The target is a DUF1499 domain-containing protein from Rubritalea, and the binder is a nanobody of 125 residues.

Target: MLSLKLLAVWSHTRYTAHGVVDGKLAPNNLSPNSVCSEGETANIAPLAAEHVDSWENLQDAVESLSGRFILTEVNYLHAVFRTPLLGFEEDFEARYDKEAGCIHLRSASRVGFSDMGSNAKRVESLKRLVE

Starting nanobody: QVQLVESGGGVVQTGDSLMLSCTVSGHTVSSITVGWFRQTPRKQREFVAAIIGGTDITIYGNSVKGRFTVSRDNAKNMVYLRMNSLKPEDTAVYFCAVSLSGGRIRRRPEYYDYWGQGTQVTVSS

Predicted complex (target, then binder):
Amino acid sequence: MLSLKLLAVWSHTRYTAHGVVDGKLAPNNLSPNSVCSEGETANIAPLAAEHVDSWENLQDAVESLSGRFILTEVNYLHAVFRTPLLGFEEDFEARYDKEAGCIHLRSASRVGFSDMGSNAKRVESLKRLVE
Amino acid sequence: QVQLVESGGGVVQTGDSLMLSCTVSGHTVSSITVGWFRQTPRKQREFVAAIIGGTDITIYGNSVKGRFTVSRDNAKNMVYLRMNSLKPEDTAVYFCAVSLSGGRIRRRPEYYDYWGQGTQVTVSS
Repeated sequence: MLSLKLLAVWSHTRYTAHGVVDGKLAPNNLSPNSVCSEGETANIAPLAAEHVDSWENLQDAVESLSGRFILTEVNYLHAVFRTPLLGFEEDFEARYDKEAGCIHLRSASRVGFSDMGSNAKRVESLKRLVE
Repeated sequence: QVQLVESGGGVVQTGDSLMLSCTVSGHTVSSITVGWFRQTPRKQREFVAAIIGGTDITIYGNSVKGRFTVSRDNAKNMVYLRMNSLKPEDTAVYFCAVSLSGGRIRRRPEYYDYWGQGTQVTVSS
């Protein structure tokens, strides 16, 4: 418990967001502490951009779930979330693919082996608010 | 069906506060999204704020963020819009509206199913 709290505090100084590389979000981490919708390791579906304002609604959803924006561009965003209780920082990224009509998503823990499902839960909560 | 009645509008001075109320009948307010919109002549309705059904999440239009607060009273089946630090540009007819798509963020008027008749807010310089 104390060691997990110290690990969580240490996560605040680590860097794990990869941005867009070769037009895509990064694949999942090797450890089971991330989810991503594109690439060979994809394990979640992208968010369908069913509404003309889906990209803007995603930004609202991120803010309403206490995400802290690091970078917001026309077709890309990066925000940081903290897990409940221990406060691990996790990186959320989204890439808006206007041609495909979808928003690709990535959420990844900075430290630790397992995220105990936190990244998947976050993505699901965001998708429910936007879809 | 769902019926909405706004109240609390009036004439106030720049810098004043005002609270609008929306009385909802025909549906439990906790499970639906209730939004506030405002309209001036010749303009489309502008999104002001909403409280998302089935959650405690509130969202705000950029022009009112930090000044307005939306809240819900489930026991009275009412929603409130508290407007602080009012400016002349806040002058408008304010409408409450319901979206039956509870649990989802919806800012555009096209996604709202039921509308109140509106209440006038006028902010003097």

Residues are numbered sequentially along each chain as shown. Every structure and every effect on binding described here was computed, not measured, and should be read as a prediction.

## Round 1: Gly103 and Arg106

Versus the incumbent (the best design so far, here the starting nanobody), serine in place of Gly103 together with lysine in place of Arg106 was predicted to bind worse. Both positions lie in CDR3. Gly103 had made only slight contact with the target's Arg128 and Leu129, while the side chain of Arg106 hydrogen-bonded to the backbone of the target's Glu131. Neither replacement settled into a reliable modelled position. Lysine keeps the positive charge but has fewer hydrogen-bonding groups than arginine, which may have mattered, though the pair cannot be separated. The incumbent stayed.

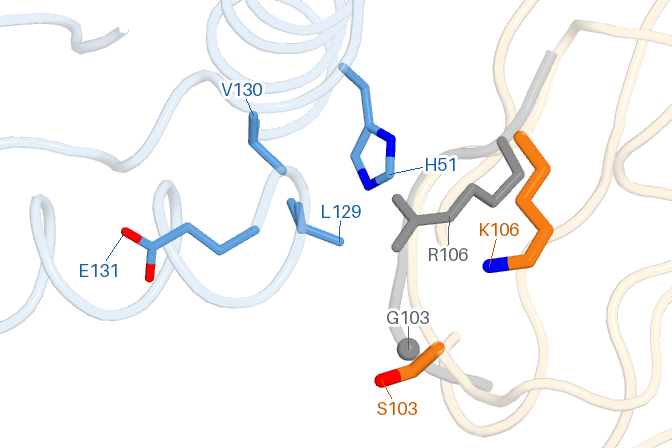
Serine in place of Gly103 and lysine in place of Arg106, near the target's His51, Leu129, Val130 and Glu131; the old side chains are gray, the new ones orange and the target's residues blue. The close-ups each come from a single predicted structure, whose polar contacts are dashed; only those that persist from model to model count as bonds in the text.

## Round 2: Arg108

The predicted effect on binding of asparagine in place of Arg108, judged against the incumbent, was neutral. This CDR3 arginine had only grazed the target's Val52 and Asp53. In the new model the backbone of Asn108 hydrogen-bonded to Asp53, and nearby Ile57 and Ile105 of the binder each gained a contact, with the target's Ser64 and Asn57 respectively. Asparagine gives up a positive charge close to an acidic residue, and that loss may have offset the gains. The incumbent was kept.

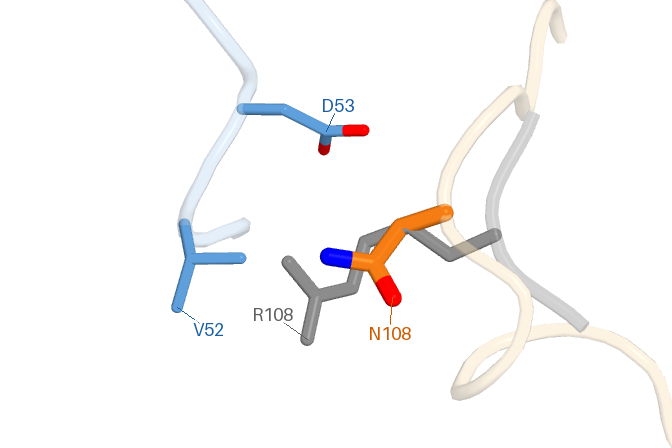
Asparagine in place of Arg108, near the target's Val52 and Asp53.

## Round 3: Thr58, Arg106 and Tyr111

There was reason to expect, from the models, that methionine in place of Thr58, lysine in place of Arg106 and histidine in place of Tyr111 together made binding weaker. Thr58, in CDR2, had slight contact with the target's Ser64. In CDR3, Arg106 held the backbone of Glu131, and Tyr111 hydrogen-bonded to the target's His51. None of the new side chains found a dependable position. The loss of the hydrogen bonds at 106 and 111 is a plausible cause, but the mutations came together and none can be singled out. The incumbent did not change.

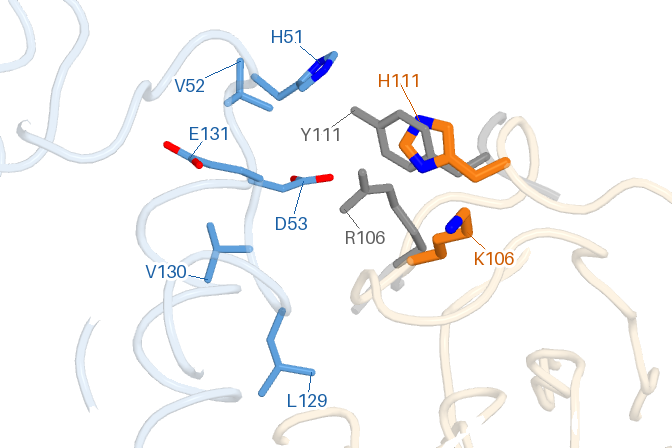
Lysine in place of Arg106 and histidine in place of Tyr111, near the target's His51, Val52, Asp53, Leu129, Val130 and Glu131.

## Round 4: Arg106

Versus the incumbent, valine in place of Arg106 was predicted to bind far worse. As the only mutation, it tests the position directly. The arginine's side chain had hydrogen-bonded to the backbone of the target's Glu131, and the valine could not be placed with confidence. Valine's side chain is uncharged and cannot form hydrogen bonds, so it probably could not replace what the arginine did beside this acidic residue. The incumbent remained in place.

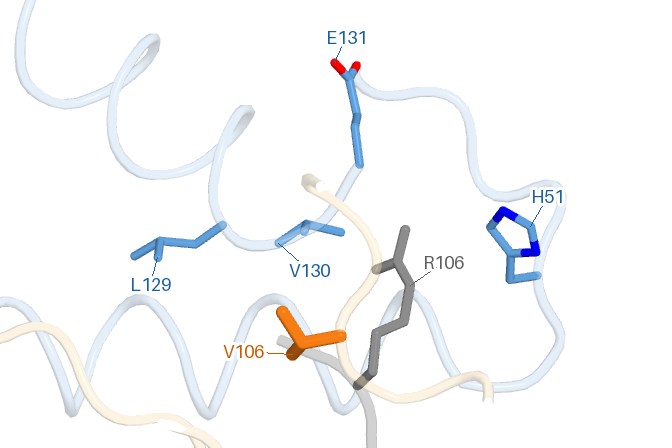
Valine in place of Arg106, near the target's His51, Leu129, Val130 and Glu131.

## Round 5: Gly103

The predicted effect on binding of tyrosine in place of Gly103, judged against the incumbent, was neutral. Glycine has no side chain and had made only slight contact with the target's Arg128 and Leu129. The tyrosine lay firmly against both. That extra contact would suggest a gain, yet none was predicted, and the contacts do not show why. The incumbent stayed as it was.

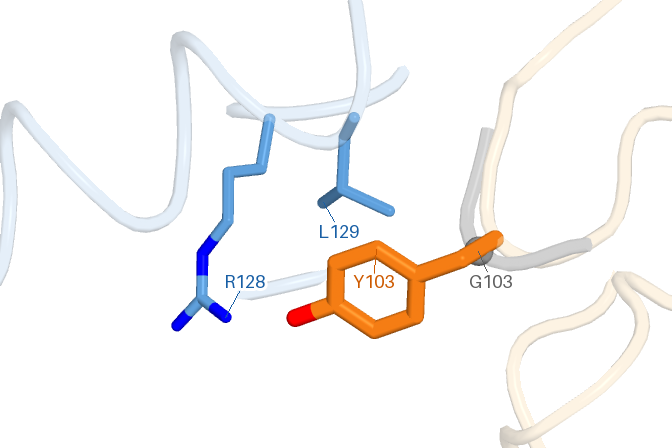
Tyrosine in place of Gly103, near the target's Arg128 and Leu129.

## Round 6: Ile105

There was reason to expect, from the models, that tyrosine in place of Ile105 made binding much weaker. In CDR3, Ile105 nestled against the target's Asn57, Asp60, Ala61 and Leu129, and its backbone hydrogen-bonded to that of Leu129. With tyrosine, no trustworthy position emerged. The likely problem is size: a bulky aromatic ring with a polar hydroxyl may not fit where a compact, greasy side chain did. The incumbent was retained.

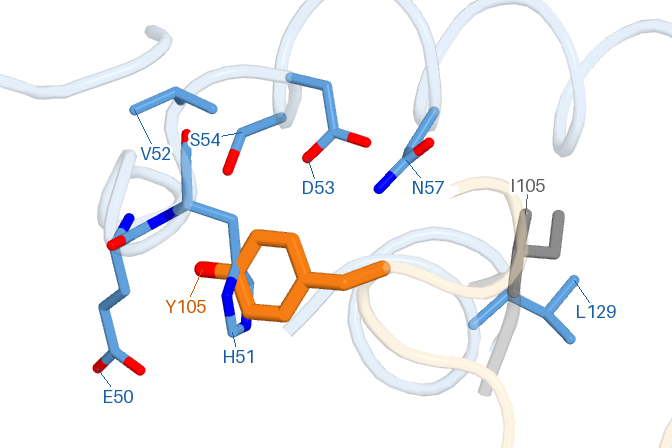
Tyrosine in place of Ile105, laid onto the incumbent's pose, near the target's Glu50, His51, Val52, Asp53, Ser54, Asn57 and Leu129.

## Round 7: Thr58, Ile105 and Arg107

Versus the incumbent, serine in place of Thr58, tyrosine in place of Ile105 and lysine in place of Arg107 were together predicted to bind worse. Thr58 had offered only slight contact with Ser64, Ile105 was the well-packed residue of the previous round, and Arg107 formed a salt bridge with the target's Asp60. All three replacements were left without a reliable position. The tyrosine probably contributed, since it was predicted to be harmful alone, but the drop here was smaller than in that round, and the contacts do not explain the difference. The incumbent held.

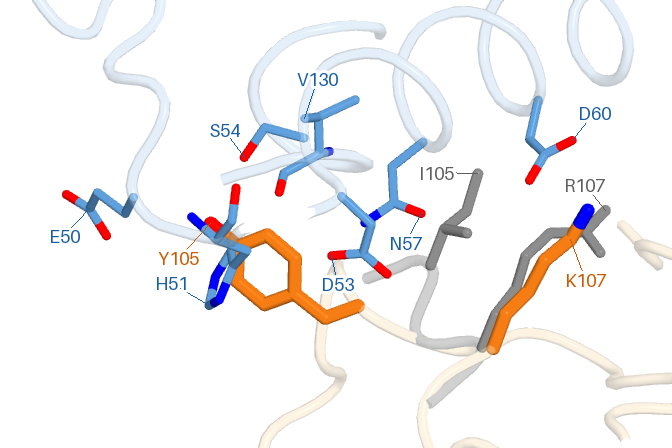
Tyrosine in place of Ile105 and lysine in place of Arg107, laid onto the incumbent's pose, near the target's Glu50, His51, Asp53, Ser54, Asn57, Asp60 and Val130.

## Round 8: Gly103 and Tyr111

The predicted effect on binding of threonine in place of Gly103 with histidine in place of Tyr111, judged against the incumbent, was a reduction. Gly103 had little contact to lose. Tyr111 had its hydrogen bond to the target's His51, and neither new side chain was placed with confidence. Histidine is smaller than tyrosine and may not reach the same partner, but threonine's share in the result is unknown. The incumbent carried on.

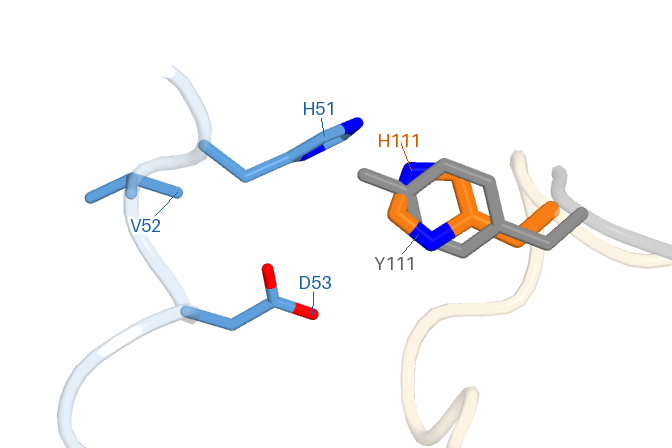
Histidine in place of Tyr111, near the target's His51, Val52 and Asp53.

## Round 9: Gly103 and Arg104

There was reason to expect, from the models, that phenylalanine in place of Gly103 with histidine in place of Arg104 made binding neither stronger nor weaker. The phenylalanine rested against the target's Arg128. Arg104, also in CDR3, had used its side chain to hydrogen-bond to the backbone of Glu131 while lying against that residue. His104 did the same and also reached the backbone of Arg128. Histidine can still form hydrogen bonds, which may be why the change was tolerated. The incumbent was not replaced.

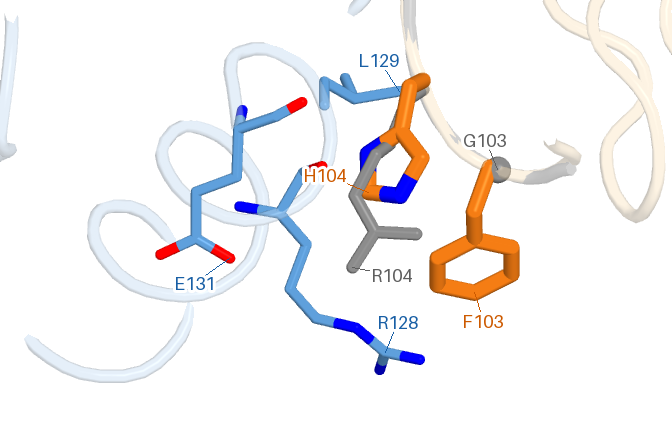
Phenylalanine in place of Gly103 and histidine in place of Arg104, near the target's Arg128, Leu129 and Glu131.

## Round 10: Ile52, Ile57 and Tyr111

Versus the incumbent, serine in place of Ile52, leucine in place of Ile57 and methionine in place of Tyr111 were together predicted to bind far worse. Ile52, in CDR2, had no steady contact with the target. Ile57, in the same loop, lay against the target's Leu129, and Tyr111 hydrogen-bonded to His51. No replacement had a dependable modelled position. Methionine is a poor hydrogen-bonding partner, which may account for part of the loss, but the three changes cannot be told apart. The incumbent survived.

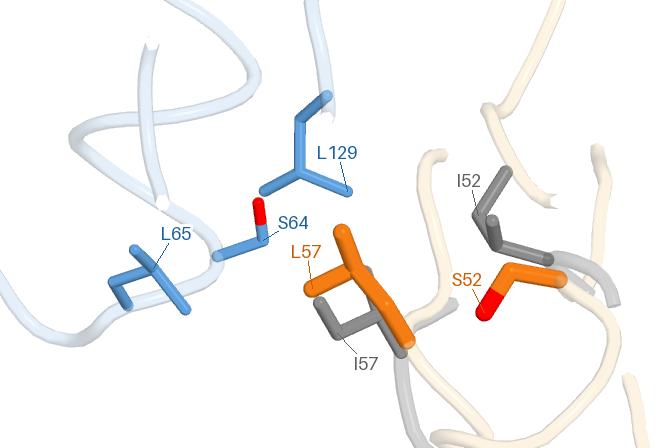
Serine in place of Ile52 and leucine in place of Ile57, laid onto the incumbent's pose, near the target's Ser64, Leu65 and Leu129.

## Round 11: Arg104, Arg106 and Arg107

The predicted effect on binding of methionine in place of Arg104, tyrosine in place of Arg106 and asparagine in place of Arg107, judged against the incumbent, was a large reduction. The side chains of Arg104 and Arg106 had both held the backbone of Glu131, and Arg107 had its salt bridge with Asp60. None of these contacts was reliably replaced. The mutations stripped positive charge from a stretch of CDR3 facing acidic residues, a likely cause of the loss, though the share of each is unknown. The incumbent stood.

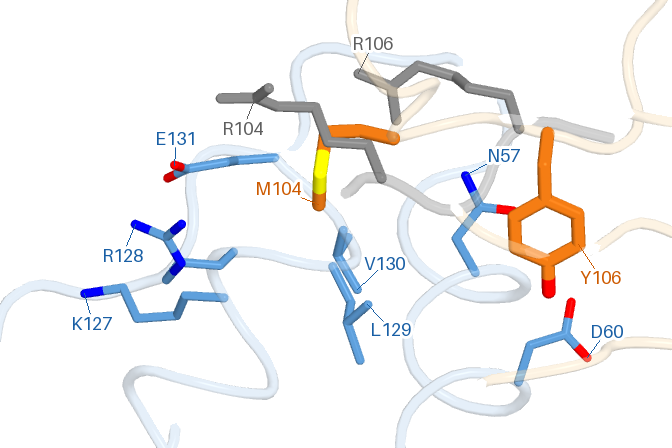
Methionine in place of Arg104 and tyrosine in place of Arg106, laid onto the incumbent's pose, near the target's Asn57, Asp60, Lys127, Arg128, Leu129, Val130 and Glu131.

## Round 12: Thr55, Ser99 and Arg108

There was reason to expect, from the models, that valine in place of Thr55, asparagine in place of Ser99 and serine in place of Arg108 together made binding stronger. Thr55, in CDR2, had no steady contact, and Val55 just touched the target's Leu129. Position 99, in CDR3, touched nothing steadily before or after, and Ser108 lost the arginine's faint contacts. Elsewhere, Ile57 gained contact with Ser64 and Ile59 with Asp60. A nonpolar valine may suit the neighborhood of a leucine, but no single mutation can claim the gain. This design became the incumbent.

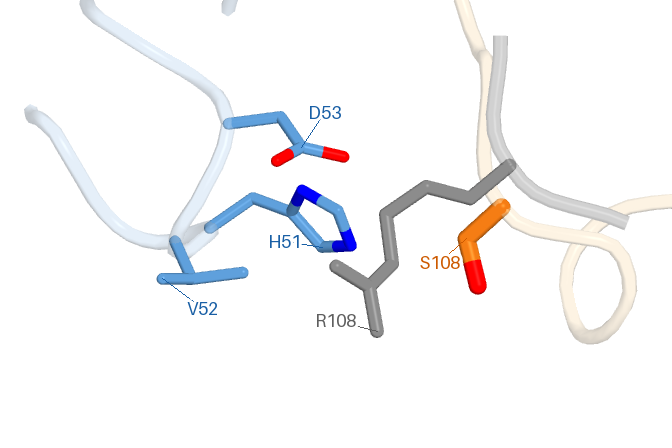
Serine in place of Arg108, near the target's His51, Val52 and Asp53.

## Round 13: Ser101 and Tyr111

Versus the incumbent, glutamate in place of Ser101 with arginine in place of Tyr111 was predicted to bind better. Position 101, in CDR3, had no steady contact with either residue. Tyr111 had lain against His51 and hydrogen-bonded to it. Arg111 kept the packing, gave up the hydrogen bond and formed a salt bridge with the target's Asp53, while Ser108 gained a hydrogen bond and packing with that same aspartate. Opposite charges meeting at Asp53 probably helped, although the glutamate's effect was not isolated. This design took over as the incumbent.

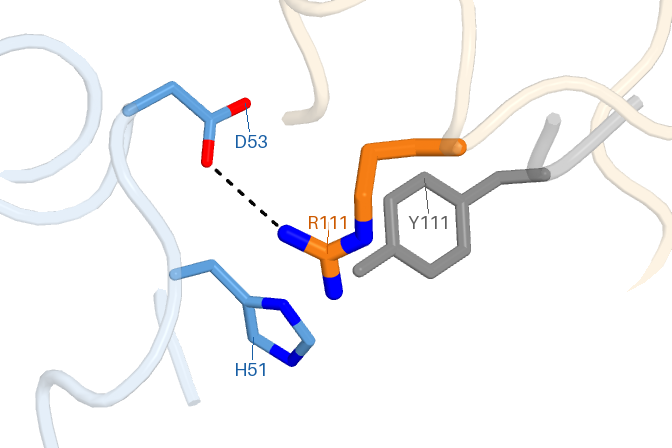
Arginine in place of Tyr111, near the target's His51 and Asp53.

## Round 14: Ile59, Arg107 and Arg111

The predicted effect on binding of valine in place of Ile59, leucine in place of Arg107 and threonine in place of Arg111, judged against the incumbent, was a large reduction. Ile59, in CDR2, had packed against Asp60. Arg107 formed salt bridges with the target's Glu56 and Asp60, and Arg111 formed one with Asp53. The new side chains had no reliable positions. Losing two positive charges that faced acidic residues is a likely reason, though valine's part remains open. The incumbent was left unchanged.

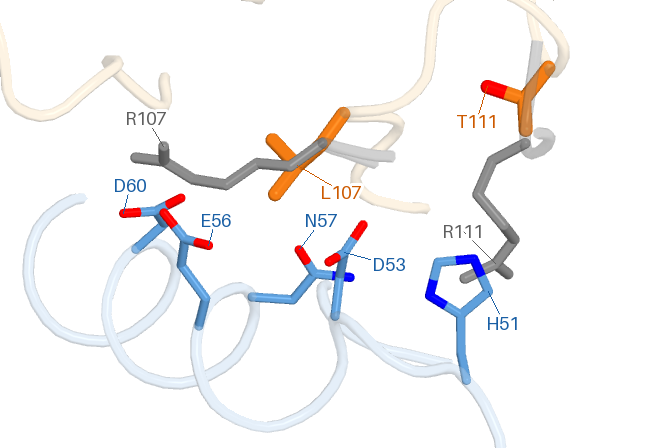
Leucine in place of Arg107 and threonine in place of Arg111, near the target's His51, Asp53, Glu56, Asn57 and Asp60.

## Round 15: Arg104

There was reason to expect, from the models, that lysine in place of Arg104 made binding stronger. The arginine's side chain had hydrogen-bonded to the backbone of the target's Arg128 and Glu131, and the lysine's did exactly the same. Both residues are long and positively charged, so the preserved role is unsurprising, but the contacts do not explain the improvement. The lysine was carried forward in a new incumbent.

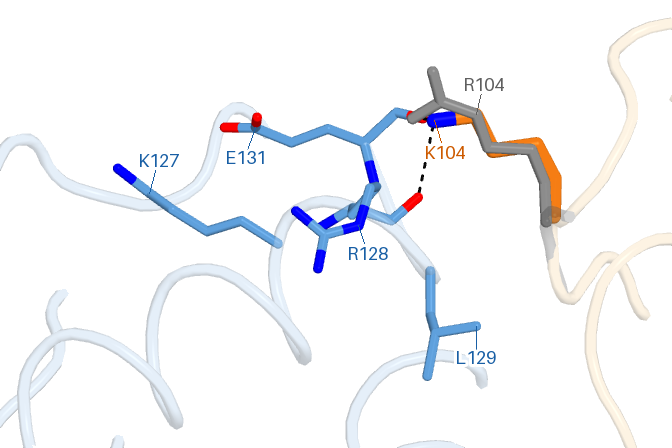
Lysine in place of Arg104, near the target's Lys127, Arg128, Leu129 and Glu131.

## Round 16: Ile59

Versus the incumbent, alanine in place of Ile59 was predicted to bind far worse. The alanine still touched Asp60, as the isoleucine had. Elsewhere, however, the backbone of Arg107 lost its hydrogen bond to the target's Asn57, and Ser108 no longer packed against Asp53. Alanine's much smaller side chain may have left CDR3 less well supported. The incumbent was kept.

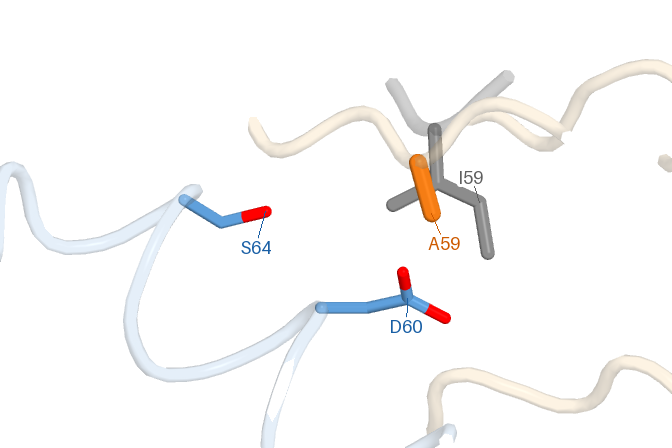
Alanine in place of Ile59, near the target's Asp60 and Ser64.

## The best design

The best design overall was the incumbent from Round 15. It differs from the starting nanobody by Val55, Asn99, Glu101, Lys104, Ser108 and Arg111, and was predicted to bind far better, with moderate confidence in the modelled interface.

Final design: QVQLVESGGGVVQTGDSLMLSCTVSGHTVSSITVGWFRQTPRKQREFVAAIIGGVDITIYGNSVKGRFTVSRDNAKNMVYLRMNSLKPEDTAVYFCAVNLEGGKIRRSPERYDYWGQGTQVTVSS

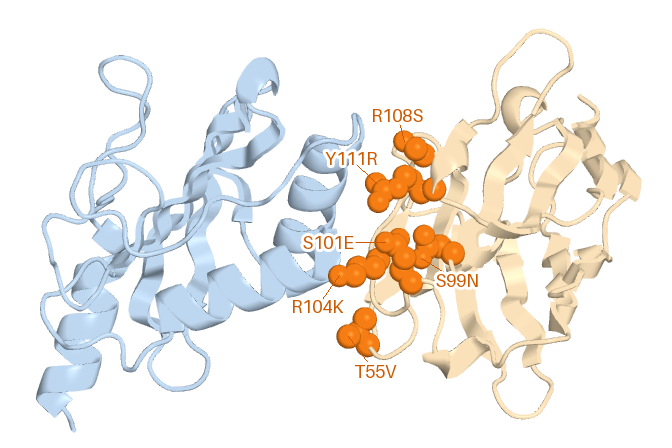
The whole final complex, with the target in pale blue, the binder in pale orange and the side chains that differ from the starting design as orange spheres.

## What this target wants from a binder

The predictions favor a CDR3 that brings positive charge to the target's acidic surface, supported by compact nonpolar residues.

Position 106 is best left as arginine: valine alone was predicted to be far worse, and lysine appeared only in combinations predicted to be weaker. Position 104 needs a side chain that can hydrogen-bond to the target's backbone around Arg128 and Glu131. Lysine was the best choice tried, and histidine was tolerated alongside another change. At 107, arginine faces Asp60, and every design that replaced it was predicted to be weaker, though never with that change alone. At 111, arginine looks well suited to Asp53, with the caveat that it arrived together with Glu101.

Ile105 and Ile59 call for their nonpolar bulk. Tyrosine at 105 and alanine at 59 were each predicted to be strongly unfavorable alone. Ile57 also packs on the target, but its replacement was tested only in company. Position 108 does not seem to need arginine: asparagine was predicted to be neutral, and serine belongs to the best design. Position 103 gained nothing in the predictions from a large aromatic side chain.

What to avoid, then, is removing positive charge opposite the acidic residues, trimming or overfilling the isoleucine positions, and assuming that more contact will mean stronger predicted binding.